# Designing a nanobody against a DUF3055 protein

The target is a DUF3055 domain-containing protein from Nosocomiicoccus, possibly just one domain of it.

Target sequence: MLKHYLYDDNETPNARYVGFAGDFGRYDLAIIQTSKFFGKSLVLNMQNNTFSIVGTDDLNEPGYIAHALQFSDDQADEVIEFLKDIISPGWFMDY

Starting nanobody: QVQLQESGGGLVQPGGSLRLSCSASGSISNILLMGWYRQALGKQRELVANIGPPGLAYYIDSVKGRFTISRDNAKNMVYLQMNSLKPEDTAVYFCNAVKLLLDDEPSVYQYWGQGTQVTVSS

Predicted starting complex, target first:
Amino acid sequence: MLKHYLYDDNETPNARYVGFAGDFGRYDLAIIQTSKFFGKSLVLNMQNNTFSIVGTDDLNEPGYIAHALQFSDDQADEVIEFLKDIISPGWFMDY
Amino acid sequence: QVQLQESGGGLVQPGGSLRLSCSASGSISNILLMGWYRQALGKQRELVANIGPPGLAYYIDSVKGRFTISRDNAKNMVYLQMNSLKPEDTAVYFCNAVKLLLDDEPSVYQYWGQGTQVTVSS
Repeated sequence: MLKHYLYDDNETPNARYVGFAGDFGRYDLAIIQTSKFFGKSLVLNMQNNTFSIVGTDDLNEPGYIAHALQFSDDQADEVIEFLKDIISPGWFMDY
Repeated sequence: QVQLQESGGGLVQPGGSLRLSCSASGSISNILLMGWYRQALGKQRELVANIGPPGLAYYIDSVKGRFTISRDNAKNMVYLQMNSLKPEDTAVYFCNAVKLLLDDEPSVYQYWGQGTQVTVSS
């Protein structure tokens, strides 16, 4: 069957699934990068299916990670420290 | 749209086993997670287990060591092996899929099956 597409820009996202433990709990995250996030990453909390598209500014926004991913403030601090080591525009955007 | 179809529920005695299956069909690209939730009568739906494509799994404490989630990526199937079942495990079990939508406003959407009843009684 002939279909009339002008463009069909399908992209497979780069997905990284990580588990780690801190002083305030265990964390299970999916971290997804695609060019459509424009330098940000999608962070999915596997423990409750909450998510946020996160850039470096969002990591510095007070209360944002705790609210978006349903962590306590102490848990969010541990997740933010981890994400600062992972979320770097250069290495997720390296084609 | 993602279509999810569960099977394998039923009536079982305490200490018994059941294996739940969920097939995903339709627009199944970019599924980030699949998992199982359950809802007992009069309670809120709760996560039981999640699994990502590389096989990393999360379980709630009450099922650890008794339940095992697995997935077959080639068949778009997810399974929940439930061993040492207790009356407290009685619930409707729902398959769940978390899909990434890549459009002008990238987002995440959740899809649900119709549910399968698991009843553990003597």

Numbering is sequential along each chain, not an antibody scheme. The target's site combines strand residues, including Y17, I32, L42, L44, N49, F51 and I53, with loop residues such as P13, K36, F37 and M46. The binder meets it with all three binding loops, CDR1 to CDR3, and part of its framework.

Nothing here has been assayed: structures and effects on binding are all computed. Each mutant is made from, and compared with, the best design so far, called the working design. Residues belong to the binder unless marked as the target's.

## 1. Y58I and V98A

Note on Y58I with V98A: predicted binding goes up. In CDR2, Y58 lies against target D28 and Q47, whereas I58 keeps the first and trades the second for target M46, a plausible partner for an aliphatic side chain. In CDR3, V98 grazes target L44 and N49, and A98 only the latter.

The binder also shifts, bringing S107 against target F51 while P54 leaves target Y17 and L56 leaves target V18. Neither substitution can take sole credit, and both are carried forward.

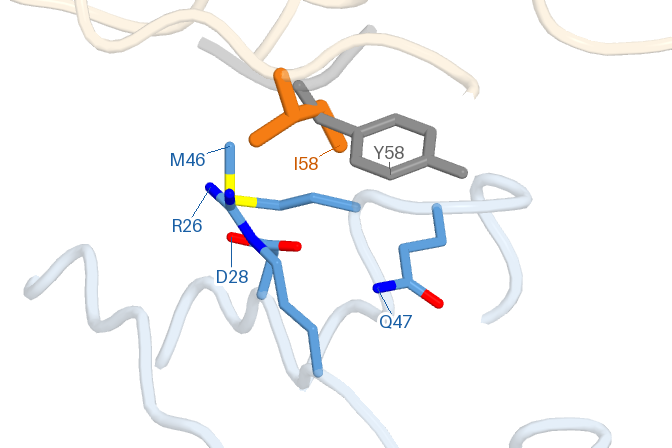
Y58I beside target D28, M46 and Q47, with the old side chain gray, the new one orange and target residues blue. Dashes in these pictures mark polar contacts in a single prediction; the discussion ignores those that don't recur across predictions.

## 2. V108W and Q110Y

V108W with Q110Y is probably a far worse binder, according to the prediction. In the working design's CDR3, V108 rests on target L42 and F51, and Q110 hydrogen-bonds to target N49. The mutant cannot be placed reliably, so its contacts are unknown. Two large aromatics may simply not fit here.

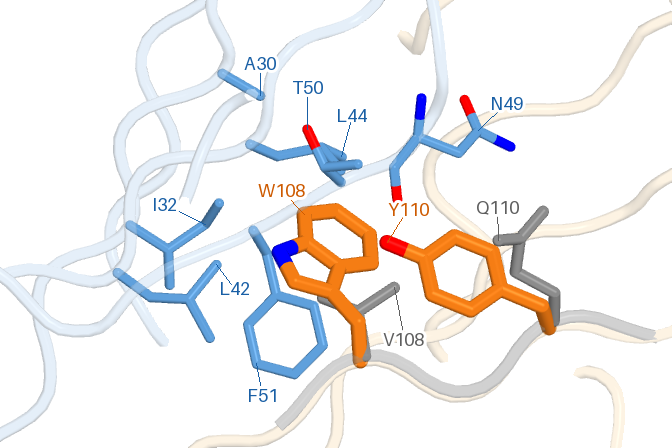
V108W and Q110Y laid onto the earlier pose, near target L42, N49 and F51.

## 3. L33F and E105L

What L33F with E105L does to predicted binding is reduce it sharply. L33 in CDR1 sits against target L44 and M46, while E105 in CDR3 only brushes target I53. No dependable complex emerges. A rigid ring may crowd a spot that suits leucine, although the lost charge at 105 could also matter.

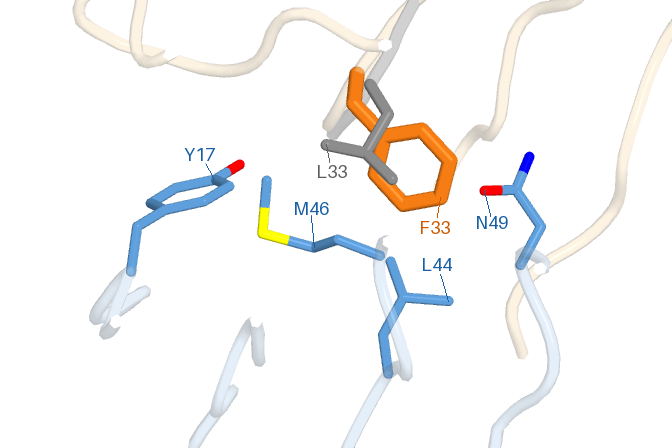
L33F superimposed on the earlier pose, with target Y17, L44, M46 and N49.

## 4. A98N and V108F

Note on A98N with V108F: modelled binding goes down steeply. Both substitutions enlarge CDR3 residues, A98 at the edge of target N49 and V108 against target L42 and F51. The mutant's placement is uncertain. A second aromatic at 108 faring badly suggests limited room, though neither is tested alone.

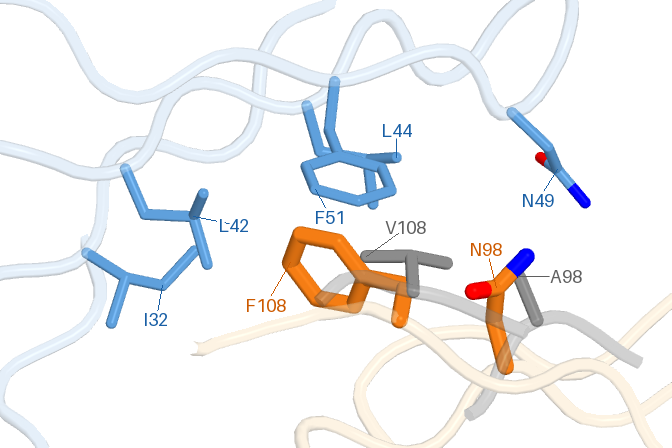
V108F and A98N among target L42, L44, N49 and F51.

## 5. L33Y and N50H

L33Y with N50H is expected to be a much worse binder. N50 in CDR2 normally hydrogen-bonds to target N49 and the backbone of target M46. Histidine may not reproduce that geometry, and tyrosine adds bulk and a hydroxyl where L33 meets the nonpolar target L44 and M46. With no trustworthy structure, either could be responsible.

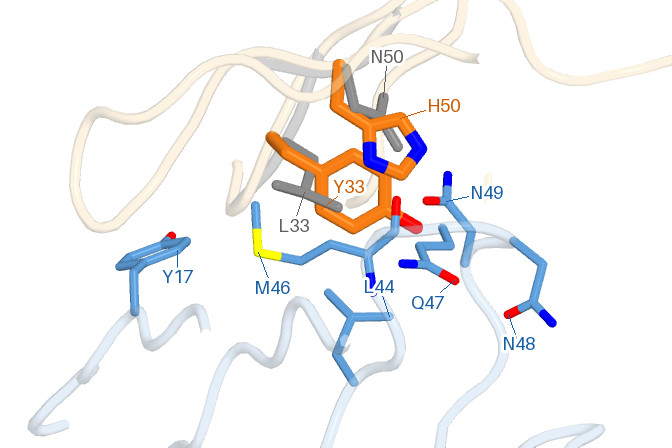
L33Y and N50H overlaid on the earlier pose, near target L44, M46 and N49.

## 6. L33F and D103N

The effect of L33F with D103N on computed binding is a large reduction. D103 in CDR3 hydrogen-bonds through its backbone to target K36, which asparagine could in principle also do. Suspicion therefore falls on replacing L33 against target L44 and M46, but the mutant yields no clear binding arrangement to confirm this.

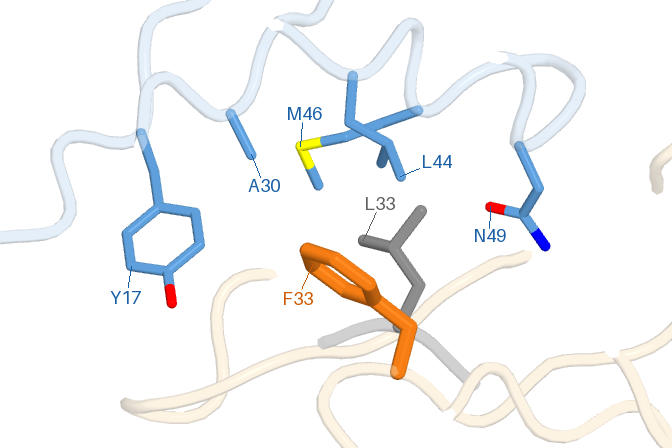
L33F with target Y17, A30, L44, M46 and N49.

## 7. G52A and L56M

Note on G52A with L56M: predicted binding rises. Both CDR2 positions face target Y17. G52 hardly reaches it, whereas A52 settles against it, M56 keeps the contact that leucine made, and P54 regains its own. An added methyl and a flexible methionine plausibly fit the aromatic ring more closely. The pair joins the working design.

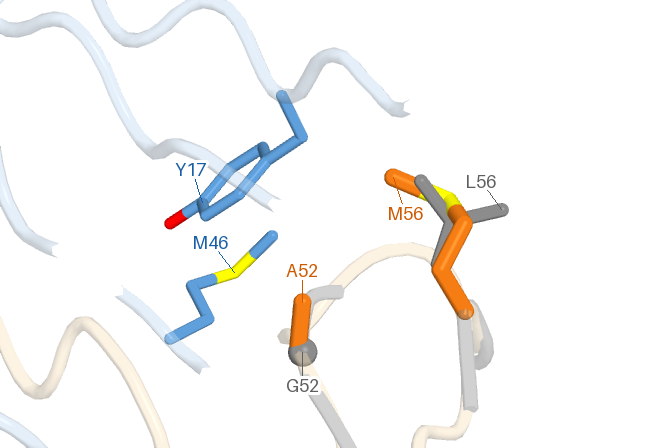
G52A and L56M beside target Y17 and M46.

## 8. P54V and Q110D

P54V with Q110D is probably a neutral change, as modelled. In CDR2, V54 loses proline's steady contact with target Y17. In CDR3, the shorter D110 keeps the hydrogen bond to target N49 but not glutamine's packing, while I58 picks up target Q47. The lost contacts may be minor, or offset. The working design stays as it is.

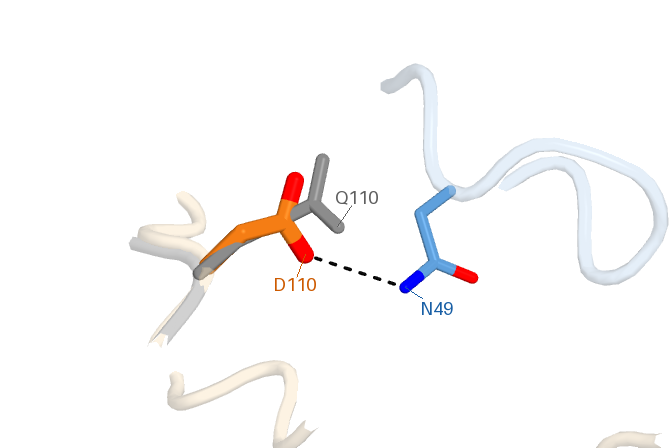
Q110D next to target N49.

## 9. I58Y and Q110N

What I58Y with Q110N does to predicted binding, relative to the working design, is reduce it. Restoring tyrosine in CDR2 exchanges target D28 and M46 for target Q47 alone. N110, like D110 before it, keeps only the hydrogen bond to target N49. Since that pattern is tolerated in mutant 8, position 58 is the likelier cause. Isoleucine and glutamine stay.

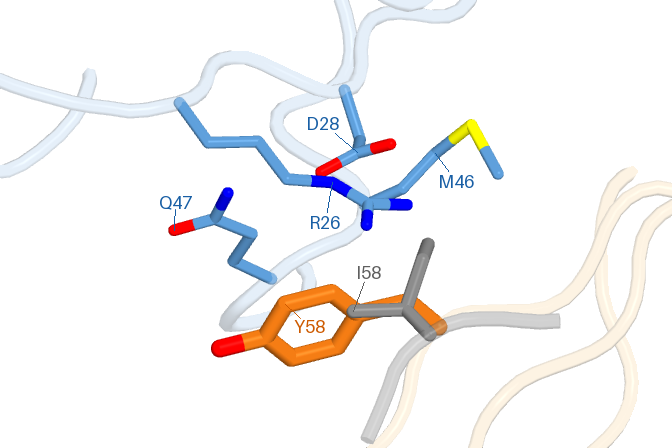
I58Y among target R26, D28, M46 and Q47.

## 10. L33N and P106H

Note on L33N with P106H: computed binding drops sharply. Asparagine is close to leucine in size but polar, a poor match for target L44 and M46. Histidine likewise brings polarity to CDR3, where P106 leans on target F37. Lost hydrophobic packing is a reasonable guess, as the mutant has no convincing position on the target.

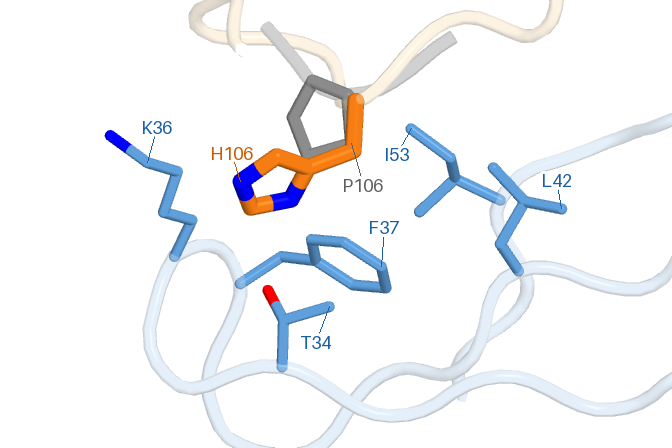
P106H placed on the earlier pose, near target K36, F37, L42 and I53.

## 11. L32F and I58T

L32F with I58T is predicted to be a far worse binder. L32 in CDR1 nestles against target I32 and L44, and its backbone hydrogen-bonds to target Y17. Phenylalanine may be the wrong shape there, while threonine offers target M46 less nonpolar surface than I58 does. The modelled complex is too uncertain to separate these ideas.

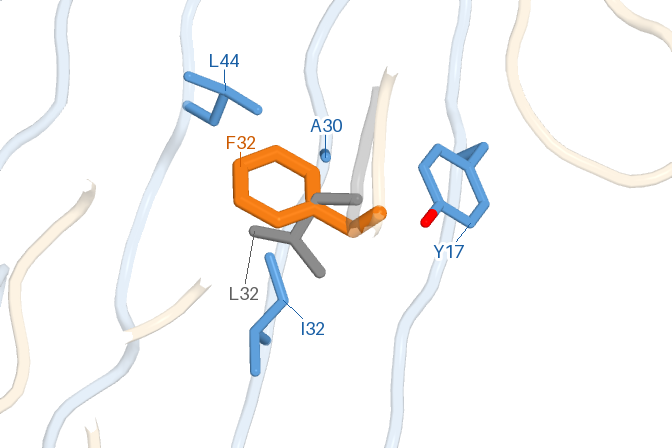
L32F laid onto the earlier pose, among target Y17, A30, I32 and L44.

## 12. L33G and L100R

What L33G with L100R does to expected binding is weaken it greatly. Glycine removes the side chain that covers target L44 and M46. In CDR3, arginine puts a long, charged group where L100 touches target P13. Both plausibly cost nonpolar contact, though no reliable structure shows how.

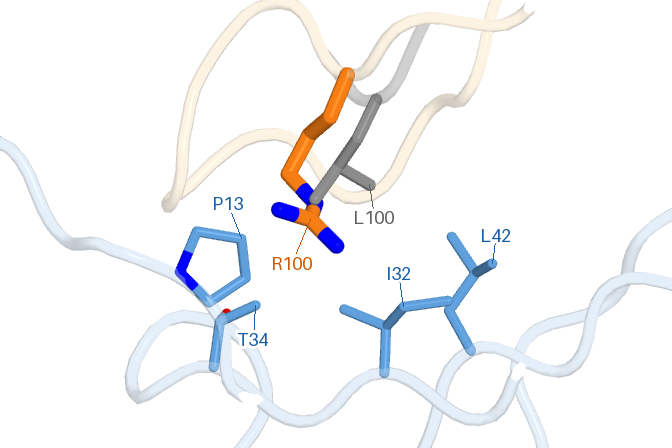
L100R overlaid on the earlier pose, with target P13, I32, T34 and L42.

## 13. L32F and L33F

Note on L32F with L33F: predicted binding falls a long way. F33 still meets target L44 and M46. F32 lies against target Y17 and I32, giving up target L44 and the backbone hydrogen bond.

The binder moves: N30 leaves target P13, and P53 and P54 stop packing against target Y17. New backbone hydrogen bonds join P53 to target Y17 and Y59 to target R26, which also forms a salt bridge with D61. The two rings seem to push the binder out of place, and new polar contacts do not make up for it.

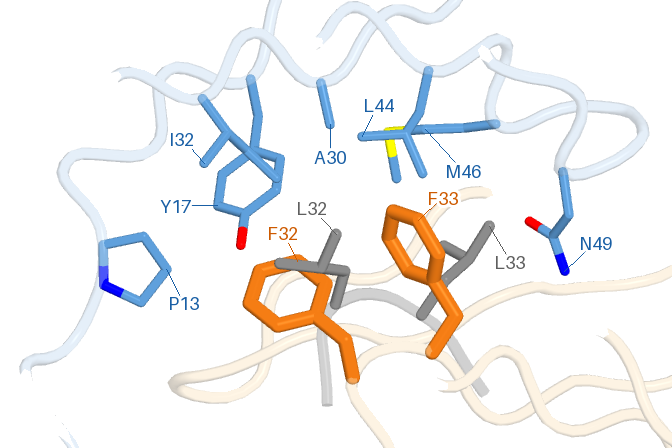
L32F and L33F against target Y17, I32, L44 and M46.

## 14. N50L and S107L

N50L with S107L is probably a much poorer binder, by computation. Leucine's side chain cannot make the hydrogen bonds that N50 forms with target M46 and N49, which is a likely cost. It may also be too large at 107, where serine in CDR3 adjoins target F51. The mutant's own contacts cannot be assigned with confidence.

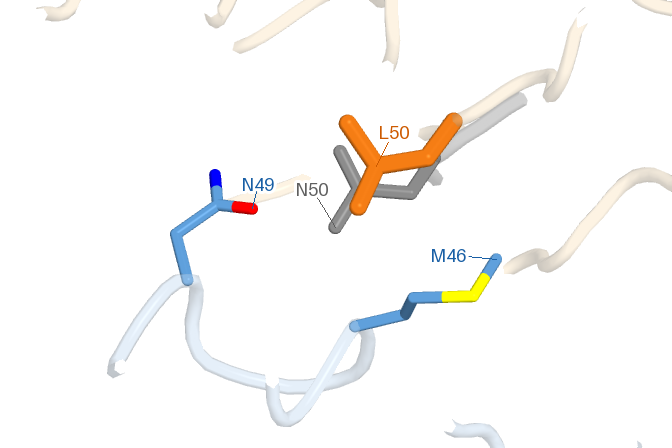
N50L beside target M46 and N49.

## 15. P53E and P106I

What P53E with P106I does to predicted binding is improve it. In CDR3, P106 touches only target F37, but I106 reaches target I32, F37, L42 and I53, a hydrophobic cluster well suited to a branched aliphatic side chain. In CDR2, E53 retains little of proline's contact with target Y17.

Elsewhere, L102 gains target P13 as N30 loses it, K64 is no longer near the like-charged target R26, and L32 loses its backbone hydrogen bond to target Y17. The wider packing at 106 is the most plausible benefit, though it is not isolated. Both substitutions are carried forward.

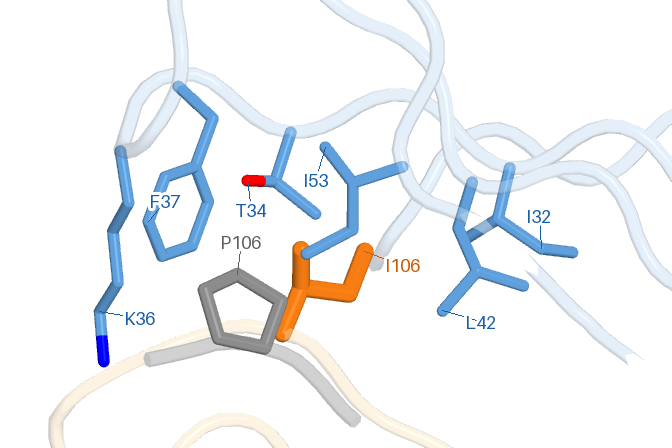
P106I among target I32, F37, L42 and I53.

## 16. P54I and L102A

Note on P54I with L102A: modelled binding goes down heavily. P54 rests on target Y17, while L102 in CDR3 contacts target P13 and makes a backbone hydrogen bond to target K36. Alanine shortens that reach, and removing proline may loosen CDR2. These remain inferences, since the mutant has no well-defined placement.

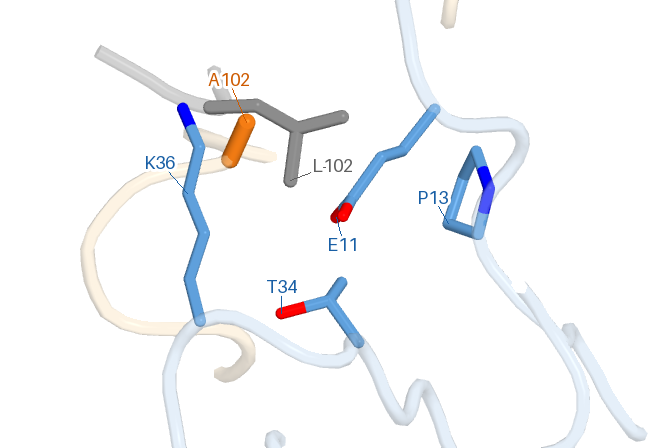
L102A superimposed on the earlier pose, near target E11, P13, T34 and K36.

## 17. A57D and E105L

A57D with E105L is expected to be a worse binder. Local contacts change little: position 57 in CDR2 still skims target R26, with no salt bridge from aspartate, and position 105 in CDR3 still lies on target F37. However, P54 loses target Y17, and I106 swaps target I32 for target T34. These indirect changes may matter, but the contacts give no clear explanation.

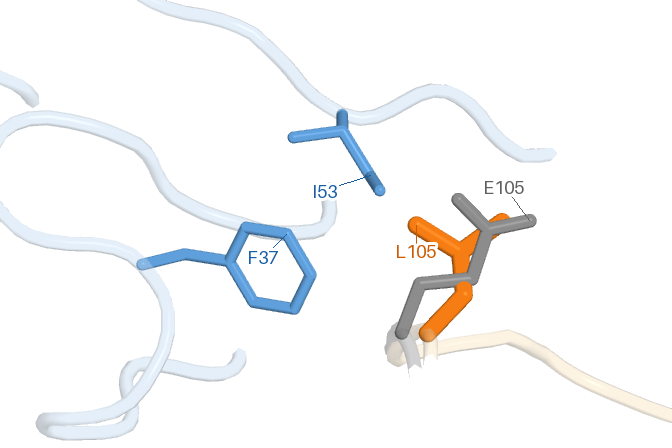
E105L beside target F37 and I53.

## 18. L32I and A52V

The effect of L32I with A52V on predicted binding is a steep reduction. Isoleucine at binder position 32 only grazes target I32 and L44, where leucine packs against both. V52 stays on target Y17, but P54 loses it and L102 leaves target P13, while Q110 gains a hydrogen bond to the backbone of target N49. Both new side chains branch close to the backbone, which may spoil the fit. Neither is kept.

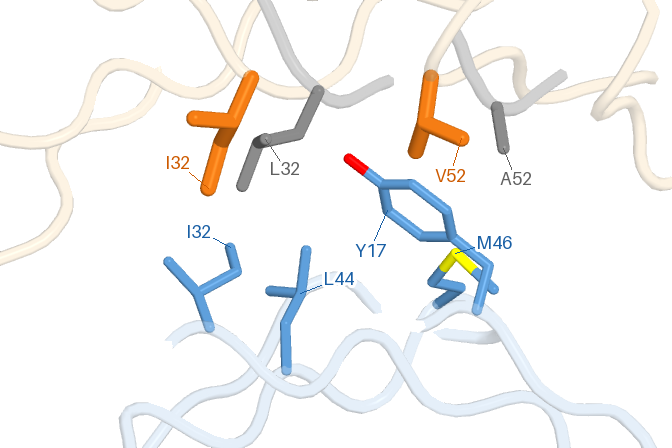
L32I and A52V with target Y17, I32, L44 and M46.

## What this target wants

The best design overall carries G52A, P53E, L56M, Y58I, V98A and P106I. It is predicted to bind far better than the start, with moderate confidence in its modelled interface.

Final sequence: QVQLQESGGGLVQPGGSLRLSCSASGSISNILLMGWYRQALGKQRELVANIAEPGMAIYIDSVKGRFTISRDNAKNMVYLQMNSLKPEDTAVYFCNAAKLLLDDEISVYQYWGQGTQVTVSS

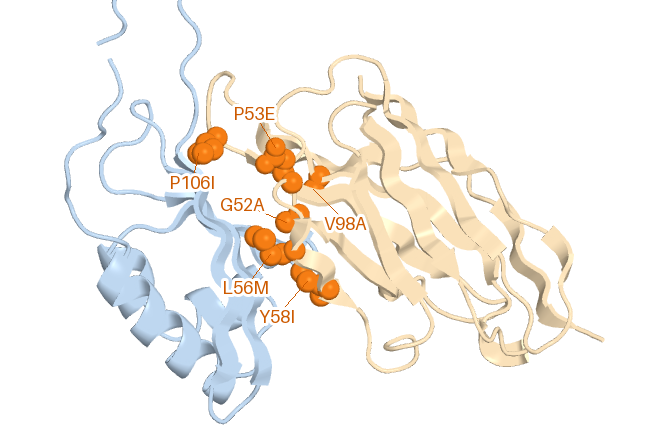
The whole final complex, with the target pale blue, the binder pale orange and side chains that differ from the start as orange spheres.

The predictions favor aliphatic side chains of fitting shape over the target's hydrophobic strands: L32 and L33 on target I32, L44 and M46, V108 on target L42 and F51, and I106 in the cluster around target F37. In CDR2 they favor a small A52 with P54 and M56 around target Y17, and isoleucine over tyrosine at 58. L100 and L102 cover target P13.

They also favor keeping polar partners around target N49, which hydrogen-bonds with Y37, N50, N96 and Q110. Aspartate appears tolerable at 110, whereas both mutants that replace N50 fare badly.

Because every substitution comes paired, advice on single positions is inferred. Within that limit, the predictions argue against aromatics at 32, 33 and 108, isoleucine at 32, glycine or a polar residue at 33, and losing the hydrogen bonds at 50.